The target is the HicB-like antitoxin of toxin-antitoxin system domain-containing protein from Acinetobacter.

Target sequence: MLLPIAINFSGGLPYSVLFPSLPGCNSMGDSIENAIENAIEAATVHIEILLEDNEPVLLDVPNIQDLMTLNEYKECVWALIDISLPKS

Starting minibinder: SKAERARRTERLAERLVASRDEEKQERIAAQLVRGFSEEQRREFALLARHALRLPDREYGIVMLELFIRGVHLGTPVEVIDENGNVAVTARPN

Predicted complex (target, then binder):
Amino acid sequence: MLLPIAINFSGGLPYSVLFPSLPGCNSMGDSIENAIENAIEAATVHIEILLEDNEPVLLDVPNIQDLMTLNEYKECVWALIDISLPKS
Amino acid sequence: SKAERARRTERLAERLVASRDEEKQERIAAQLVRGFSEEQRREFALLARHALRLPDREYGIVMLELFIRGVHLGTPVEVIDENGNVAVTARPN
Repeated sequence: MLLPIAINFSGGLPYSVLFPSLPGCNSMGDSIENAIENAIEAATVHIEILLEDNEPVLLDVPNIQDLMTLNEYKECVWALIDISLPKS
Repeated sequence: SKAERARRTERLAERLVASRDEEKQERIAAQLVRGFSEEQRREFALLARHALRLPDREYGIVMLELFIRGVHLGTPVEVIDENGNVAVTARPN
């Protein structure tokens, strides 16, 4: 599944990663590579727990164009990362 | 170290965006795309041309880093441009 992330680059290191589709999920990285690696891991664990608890995984992707205008996301670069879910 | 390699990639992407010399840009791009497929190199070239046109150089640099790292991470990464549209998809080999 494709998951939007916002990587905050304005404050220097570490980069903060925001997850609009996963409330309460956060990660950081000391490089762009590390930030993406940590984001994939954090999101995968978050979703795995939802699945293990038989909770719905929300597939709604917010409108990134709207979110980009918010102060919270003002100095972020956006990406969609593909999260591989475990078979079951 | 992994952090030192990431820092070097960031410096190369930064210099690519700041350079006005096409020969220097080509040499830097060649370093950044080592190991890429021909299709990945074409996608990187398109993204680099877009990033060179941006007034916000840091946005452009981070877009290039996202693409490079998406190619290396083994999962697809879609890089989103400054307008909220997909600029390019970084696909693993």

All the structures here are computed rather than measured, so every effect on binding drawn from them is a prediction.

Threonine in place of the binder's Gly84 is likely a setback. The position lies in a loop beyond the binder's first strand. Neither this mutant nor the starting sequence can be placed reliably on the target, so there are no contacts to compare. The starting sequence remains the working design.

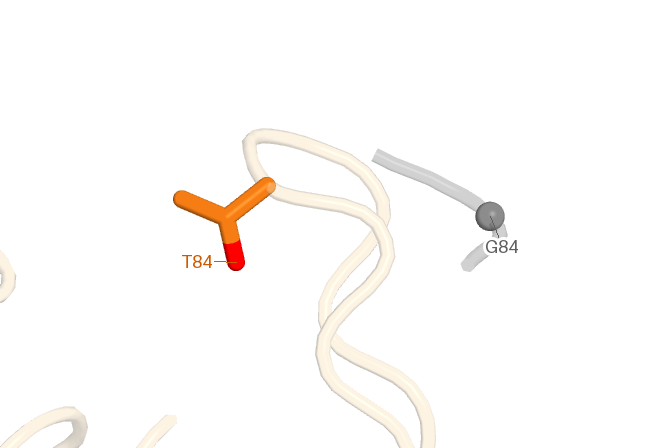
Threonine (orange) in place of Gly84 (gray), with the old binder laid onto the new pose and no target residue, otherwise drawn in blue, near enough to appear. Dashes in these pictures mark polar contacts in a single prediction; the text goes by what most predictions agree on, which may be fewer bonds.

With serine in place of Gly84, affinity for the target is estimated to be lower than that of the working design. The docking is again uncertain. Glycine allows backbone angles that other residues find costly, and the loop may need that freedom, since even a small, unbranched side chain does poorly here.

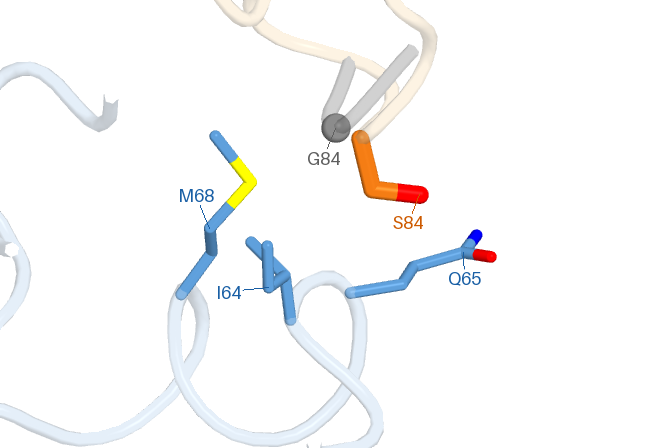
Serine in place of Gly84, with the target's Ile64, Gln65 and Met68.

According to the structural model, methionine in place of Val77 together with tyrosine in place of Asn83 leaves binding essentially unaffected. This mutant does settle into a defined position. Met77, in the first strand, lies against the target's Ile36 and Ile81, and Tyr83, in the following loop, makes a backbone hydrogen bond with the target's Gln65. These plausible contacts bring no net advantage, and neither mutation is kept.

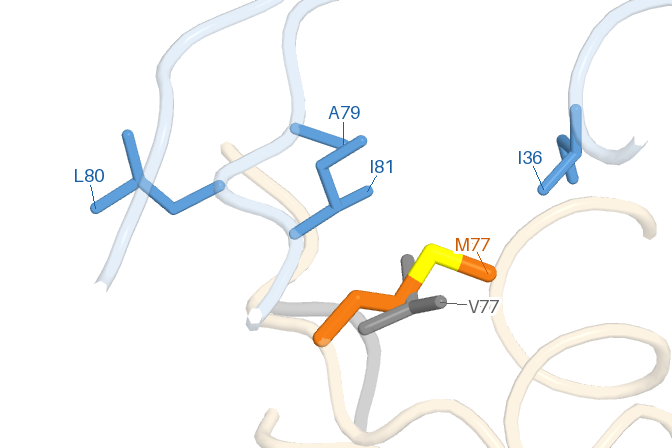
Methionine in place of Val77, with the target's Ile36, Ala79, Leu80 and Ile81.

Given phenylalanine in place of Leu66 and asparagine in place of Leu73, binding is predicted to drop. Both sit in the binder's fourth helix, where one adds aromatic bulk and the other trades a hydrophobic side chain for an amide. Either could be costly, but they arrive together and the complex is poorly defined, so the blame cannot be assigned.

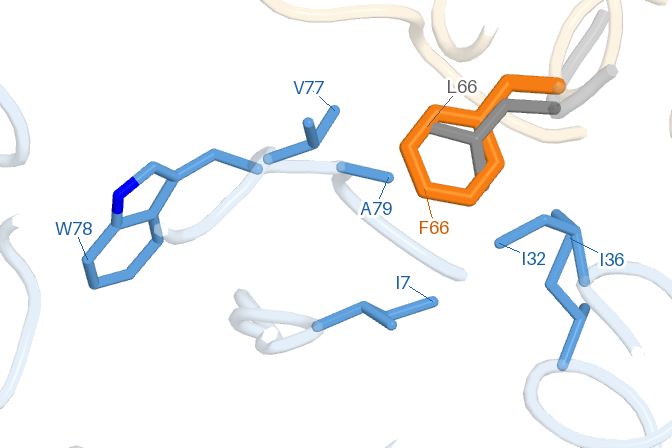
Phenylalanine in place of Leu66, with the target's Ile7, Ile32, Ile36, Val77, Trp78 and Ala79.

Isoleucine in place of Glu78 is likely a step backward. Isoleucine generally suits a strand, and this position is in the binder's first, but that preference is evidently not enough. With no trustworthy docking before or after, the contacts offer no explanation.

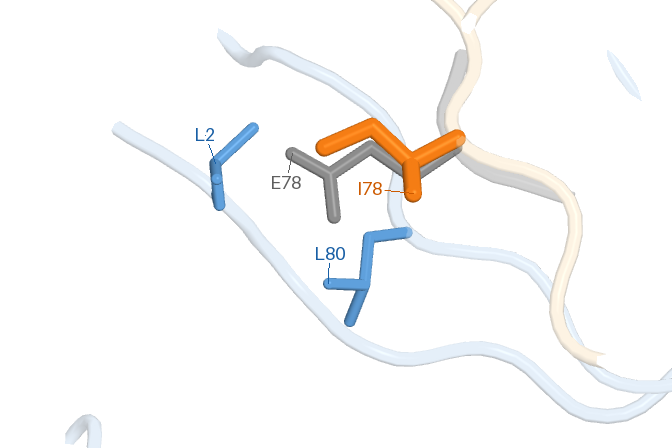
Isoleucine in place of Glu78, with the target's Leu2 and Leu80.

The mutant with tyrosine in place of Met63 and asparagine in place of Gly84 has a lower estimated affinity than the working design. The first mutation is in the fourth helix and the second in the loop after the strand. Asparagine often substitutes well for glycine in turns, but its effect here cannot be separated from that of the tyrosine, and the binder's placement stays unresolved.

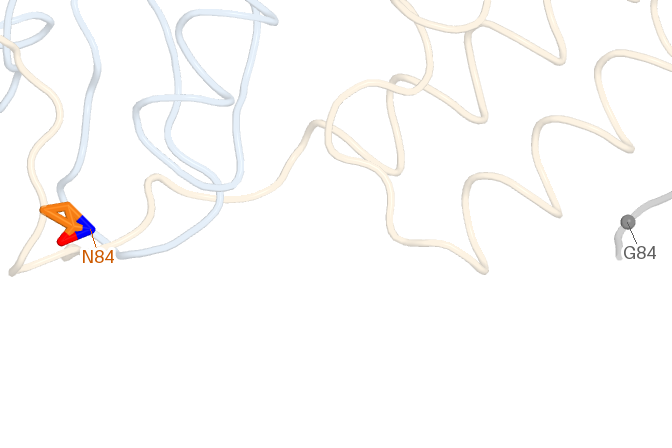
Asparagine in place of Gly84, with the old binder laid onto the new pose and no target residue close enough to draw.

In the model, tyrosines in place of both Pro76 and Asp81 decrease binding. These loop positions flank the binder's first strand. Losing a rigid proline or a turn-friendly aspartate might loosen that segment, though without a dependable complex this is conjecture.

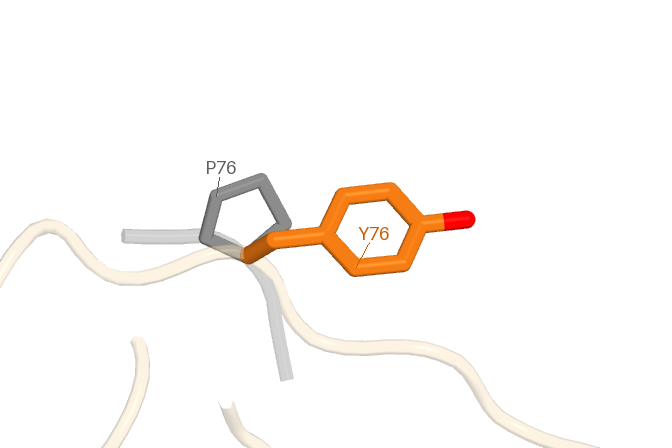
Tyrosine in place of Pro76, with the old binder superposed on the new pose and no target residue within drawing range.

With tyrosine in place of Met63 as the only mutation, predicted binding falls. This helix substitution is therefore unfavorable even with Gly84 intact, and it may account for some of the earlier double mutant's loss. There is still no credible interface to show why.

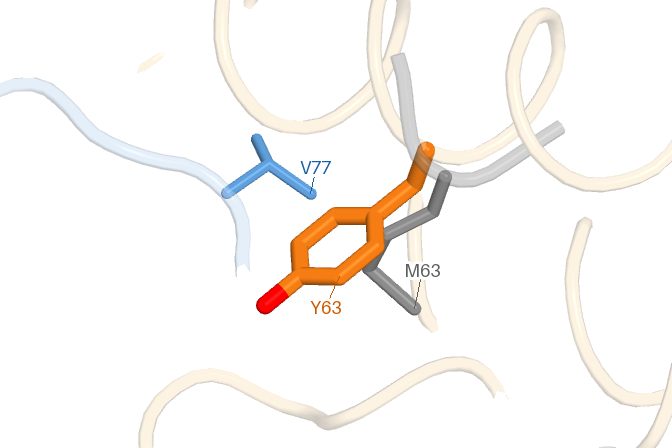
Tyrosine in place of Met63, with the target's Val77.

Tyrosine in place of Ile80 is likely a wash. Here the binder does dock in a defined way, with Tyr80 of its first strand resting on the target's Ile64, Trp78, Ala79 and Leu80. Its backbone also hydrogen bonds to that of Trp78, as happens between paired strands. Such a bond needs no particular side chain, and the ring brings no evident gain, so the starting sequence is still the working design.

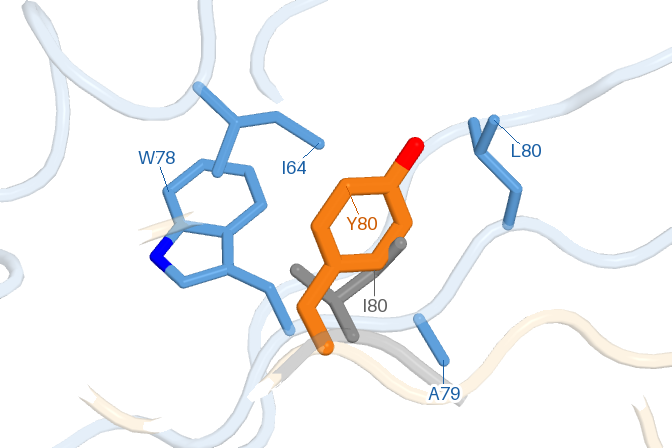
Tyrosine in place of Ile80, with the target's Ile64, Trp78, Ala79 and Leu80.

Arginine in place of Gly84 gives an estimated affinity below that of the working design. No convincing complex emerges. A long, charged side chain now joins the small polar ones in faring poorly here, which fits the idea that this loop prefers glycine for its backbone freedom.

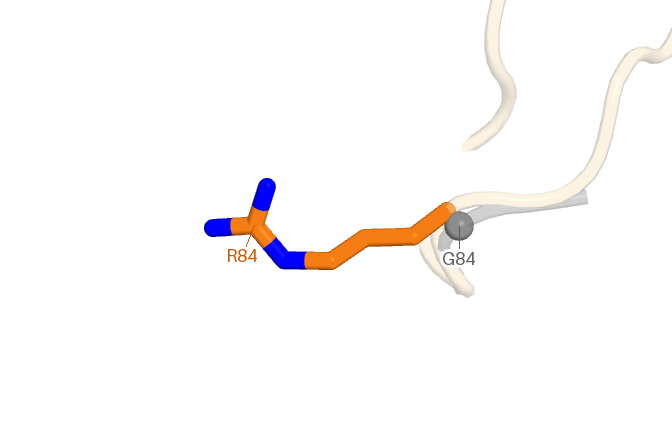
Arginine in place of Gly84, with the old binder laid onto the new pose and no target residue near enough to show.

According to the structural model, arginine in place of Ile61 combined with isoleucine in place of Leu66 increases binding. Where the starting sequence had no settled position, the fourth helix now has a clear seat. Arg61 hydrogen bonds to the target's Tyr15, something an isoleucine side chain cannot do. Ile66 nestles among the target's Ile7, Ile36, Val77 and Ala79, an aliphatic patch formed by strands and a helix. Isoleucine is the same size as leucine but branches nearer the backbone, so any advantage is probably one of shape. The credit belongs to the pair, and both mutations enter the working design.

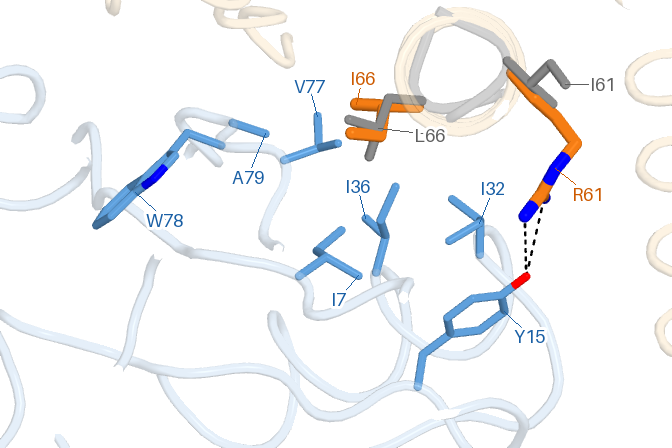
Isoleucine in place of Leu66 and arginine in place of Ile61, with target residues including Ile7, Tyr15, Ile36, Val77 and Ala79.

Given asparagine in place of Arg61, binding is expected to drop. The hydrogen bond to the target's Tyr15 disappears, and Asn61 finds no lasting partner, probably because it is too short. The binder's first helix suffers too: Lys2 loses its salt bridge to the target's Glu37, Ala6 its contact with Glu33, and Glu10 its hydrogen bond to Tyr15. The binder's Leu73 picks up the target's Ile36 and Glu37, apparently too little to compensate, and Arg61 stays.

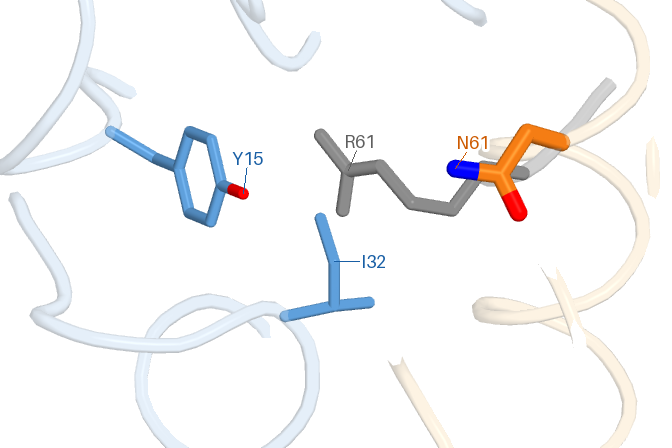
Asparagine in place of Arg61, with the target's Tyr15 and Ile32.

Asparagine in place of Ile66 is likely a severe setback. The isoleucine sat against the target's Ile7, Ile36, Val77 and Ala79, and without it the binder no longer docks reliably at all. An amide among those side chains would give up water and find little to hydrogen bond with, which suggests that hydrophobic packing here anchors the interface.

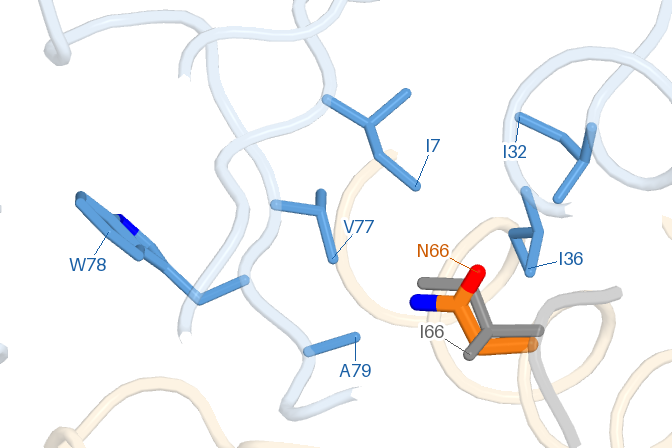
Asparagine in place of Ile66, with the target's Ile7, Ile32, Ile36, Val77, Trp78 and Ala79.

With leucine in place of Ile66 and threonine in place of Ile80, affinity is estimated to be far lower than that of the working design. The defined docking is lost even though Arg61 is present. Ile66 had occupied the aliphatic patch, while Ile80 lay along the target's Trp78, Ala79 and Leu80 and paired with the backbone of Trp78. Leucine may fit the patch less well, or the smaller, more polar threonine may cover the strand poorly. This mutant cannot distinguish the two, and both isoleucines are retained.

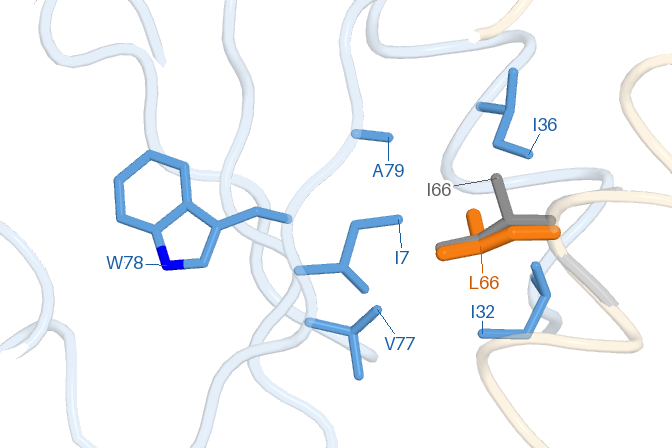
Leucine in place of Ile66, with the target's Ile7, Ile32, Ile36, Val77, Trp78 and Ala79.

In the model, glutamate in place of Arg69 greatly increases binding. Charge alone would argue the opposite. From the fourth helix, Arg69 stretched across the target's Glu33, Ile36 and Glu37 and formed a salt bridge with Glu37, whereas Glu69 touches only Glu33, another acid. Meanwhile the binder's Leu73 shifts from the target's Ile40 to Ile36, and the binder's Ala6 leaves Glu33. Perhaps the long arginine crowded the two helices and a shorter residue lets them settle, though the contacts do not account for so large a gain. Glu69 joins the working design.

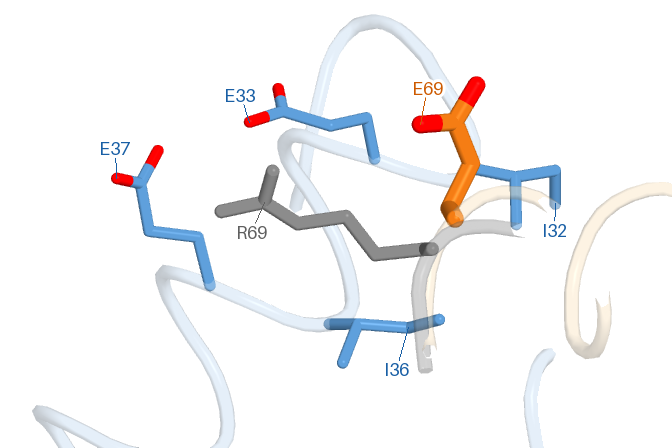
Glutamate in place of Arg69, with the target's Ile32, Glu33, Ile36 and Glu37.

With histidine in place of Arg61, predicted binding falls. Histidine can form hydrogen bonds, but it neither keeps the one to the target's Tyr15 nor makes any other stable contact. Along the same helix, Tyr59 and Val62 come away from the target's Phe9, and Ile66 from the target's Ile36. Both shorter polar replacements thus lose contacts beyond their own, suggesting that arginine's reach helps hold the binder in position. Arg61 is kept.

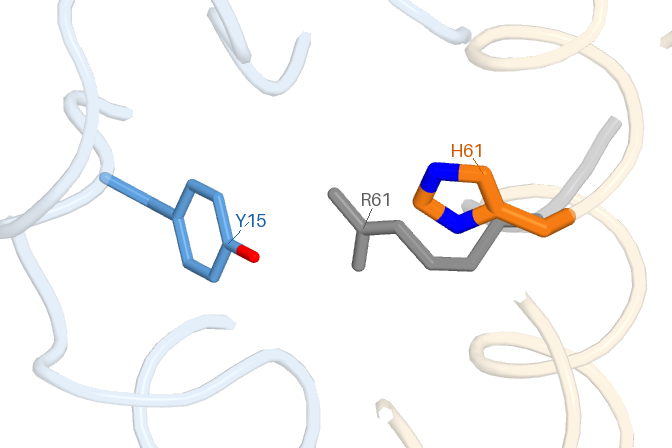
Histidine in place of Arg61, with the target's Tyr15.

Alanine in place of Glu69 is likely an improvement. Ala69 still touches the target's Glu33, and that glutamate gains two partners on the binder, a salt bridge from Arg5 and a hydrogen bond from His72. Removing a neighboring negative charge plausibly frees Glu33 for these interactions. Alanine also favors helix, and the progression from arginine to glutamate to alanine fits a site with little room to spare. The working design takes Ala69.

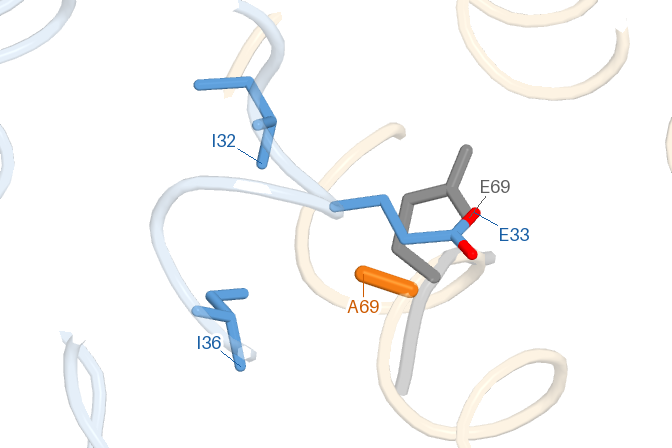
Alanine in place of Glu69, with the target's Ile32, Glu33 and Ile36.

The mutant with phenylalanine in place of His72 has an estimated affinity close to that of the working design. Either ring, projecting from the fourth helix, leans on the target's Glu33, but only histidine hydrogen bonds to it. That bond therefore seems to be worth little on balance, or else the larger ring makes up for it. His72 stays.

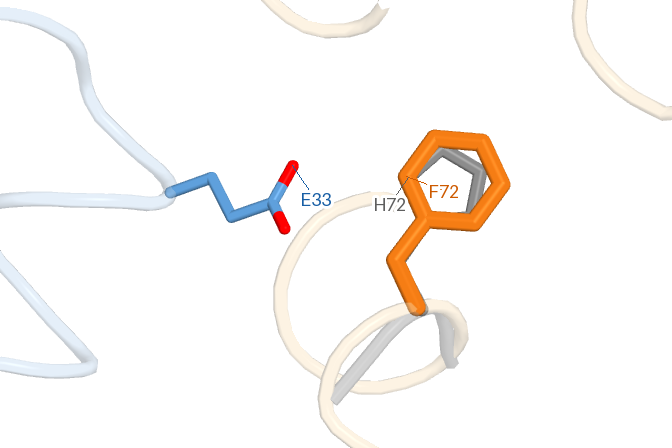
Phenylalanine in place of His72, with the target's Glu33.

The best design overall carries arginine in place of Ile61, isoleucine in place of Leu66 and alanine in place of Arg69. It is predicted to bind far better than the starting sequence, and its modeled interface is well defined.

Final minibinder: SKAERARRTERLAERLVASRDEEKQERIAAQLVRGFSEEQRREFALLARHALRLPDREYGRVMLEIFIAGVHLGTPVEVIDENGNVAVTARPN

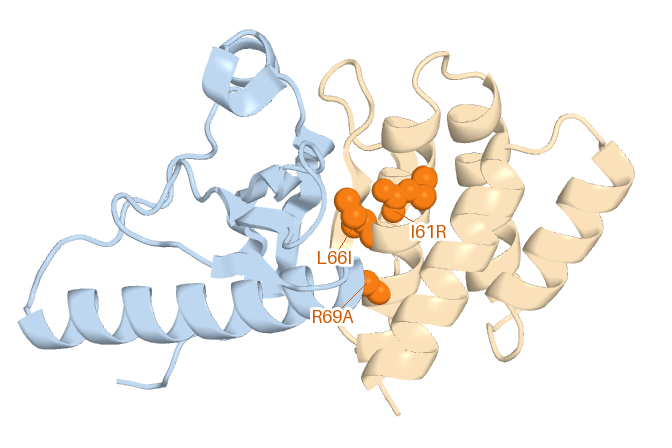
The whole final complex, with the target in pale blue, the binder in pale orange and the side chains that differ from the start as orange spheres.

For this target, the predictions favor a binder that lays a helix over the hydrophobic patch and pairs a strand with the target's own. At the center of the helix, position 66 wants an aliphatic side chain against the target's Ile7, Ile36, Val77 and Ala79. Isoleucine is the best supported, although leucine and phenylalanine are never compared with it in isolation. The binder's Tyr59 and Val62 extend this packing to the target's Phe9 and Val77, and Leu73 covers the target's Ile36. Position 61 favors a long hydrogen bond donor, arginine, that reaches the target's Tyr15. Position 69 does best small and neutral, while Lys2 and Arg5 of the first helix supply the positive charges for the target's Glu37 and Glu33. Position 72 accepts either histidine or phenylalanine.

Along the strand, the binder's Glu78 and Ile80 pair backbone to backbone with the target's Leu80 and Trp78, and Asn83 and Asn85 in the next loop hydrogen bond with the target's Gln65. A sizeable, mostly hydrophobic residue appears to suit position 80. The predictions argue against a polar residue at 66, shorter polar residues at 61, and arginine at 69 despite its salt bridge. More tentatively, because those complexes are poorly defined, they also disfavor tyrosine at 63, isoleucine at 78 and replacing Gly84.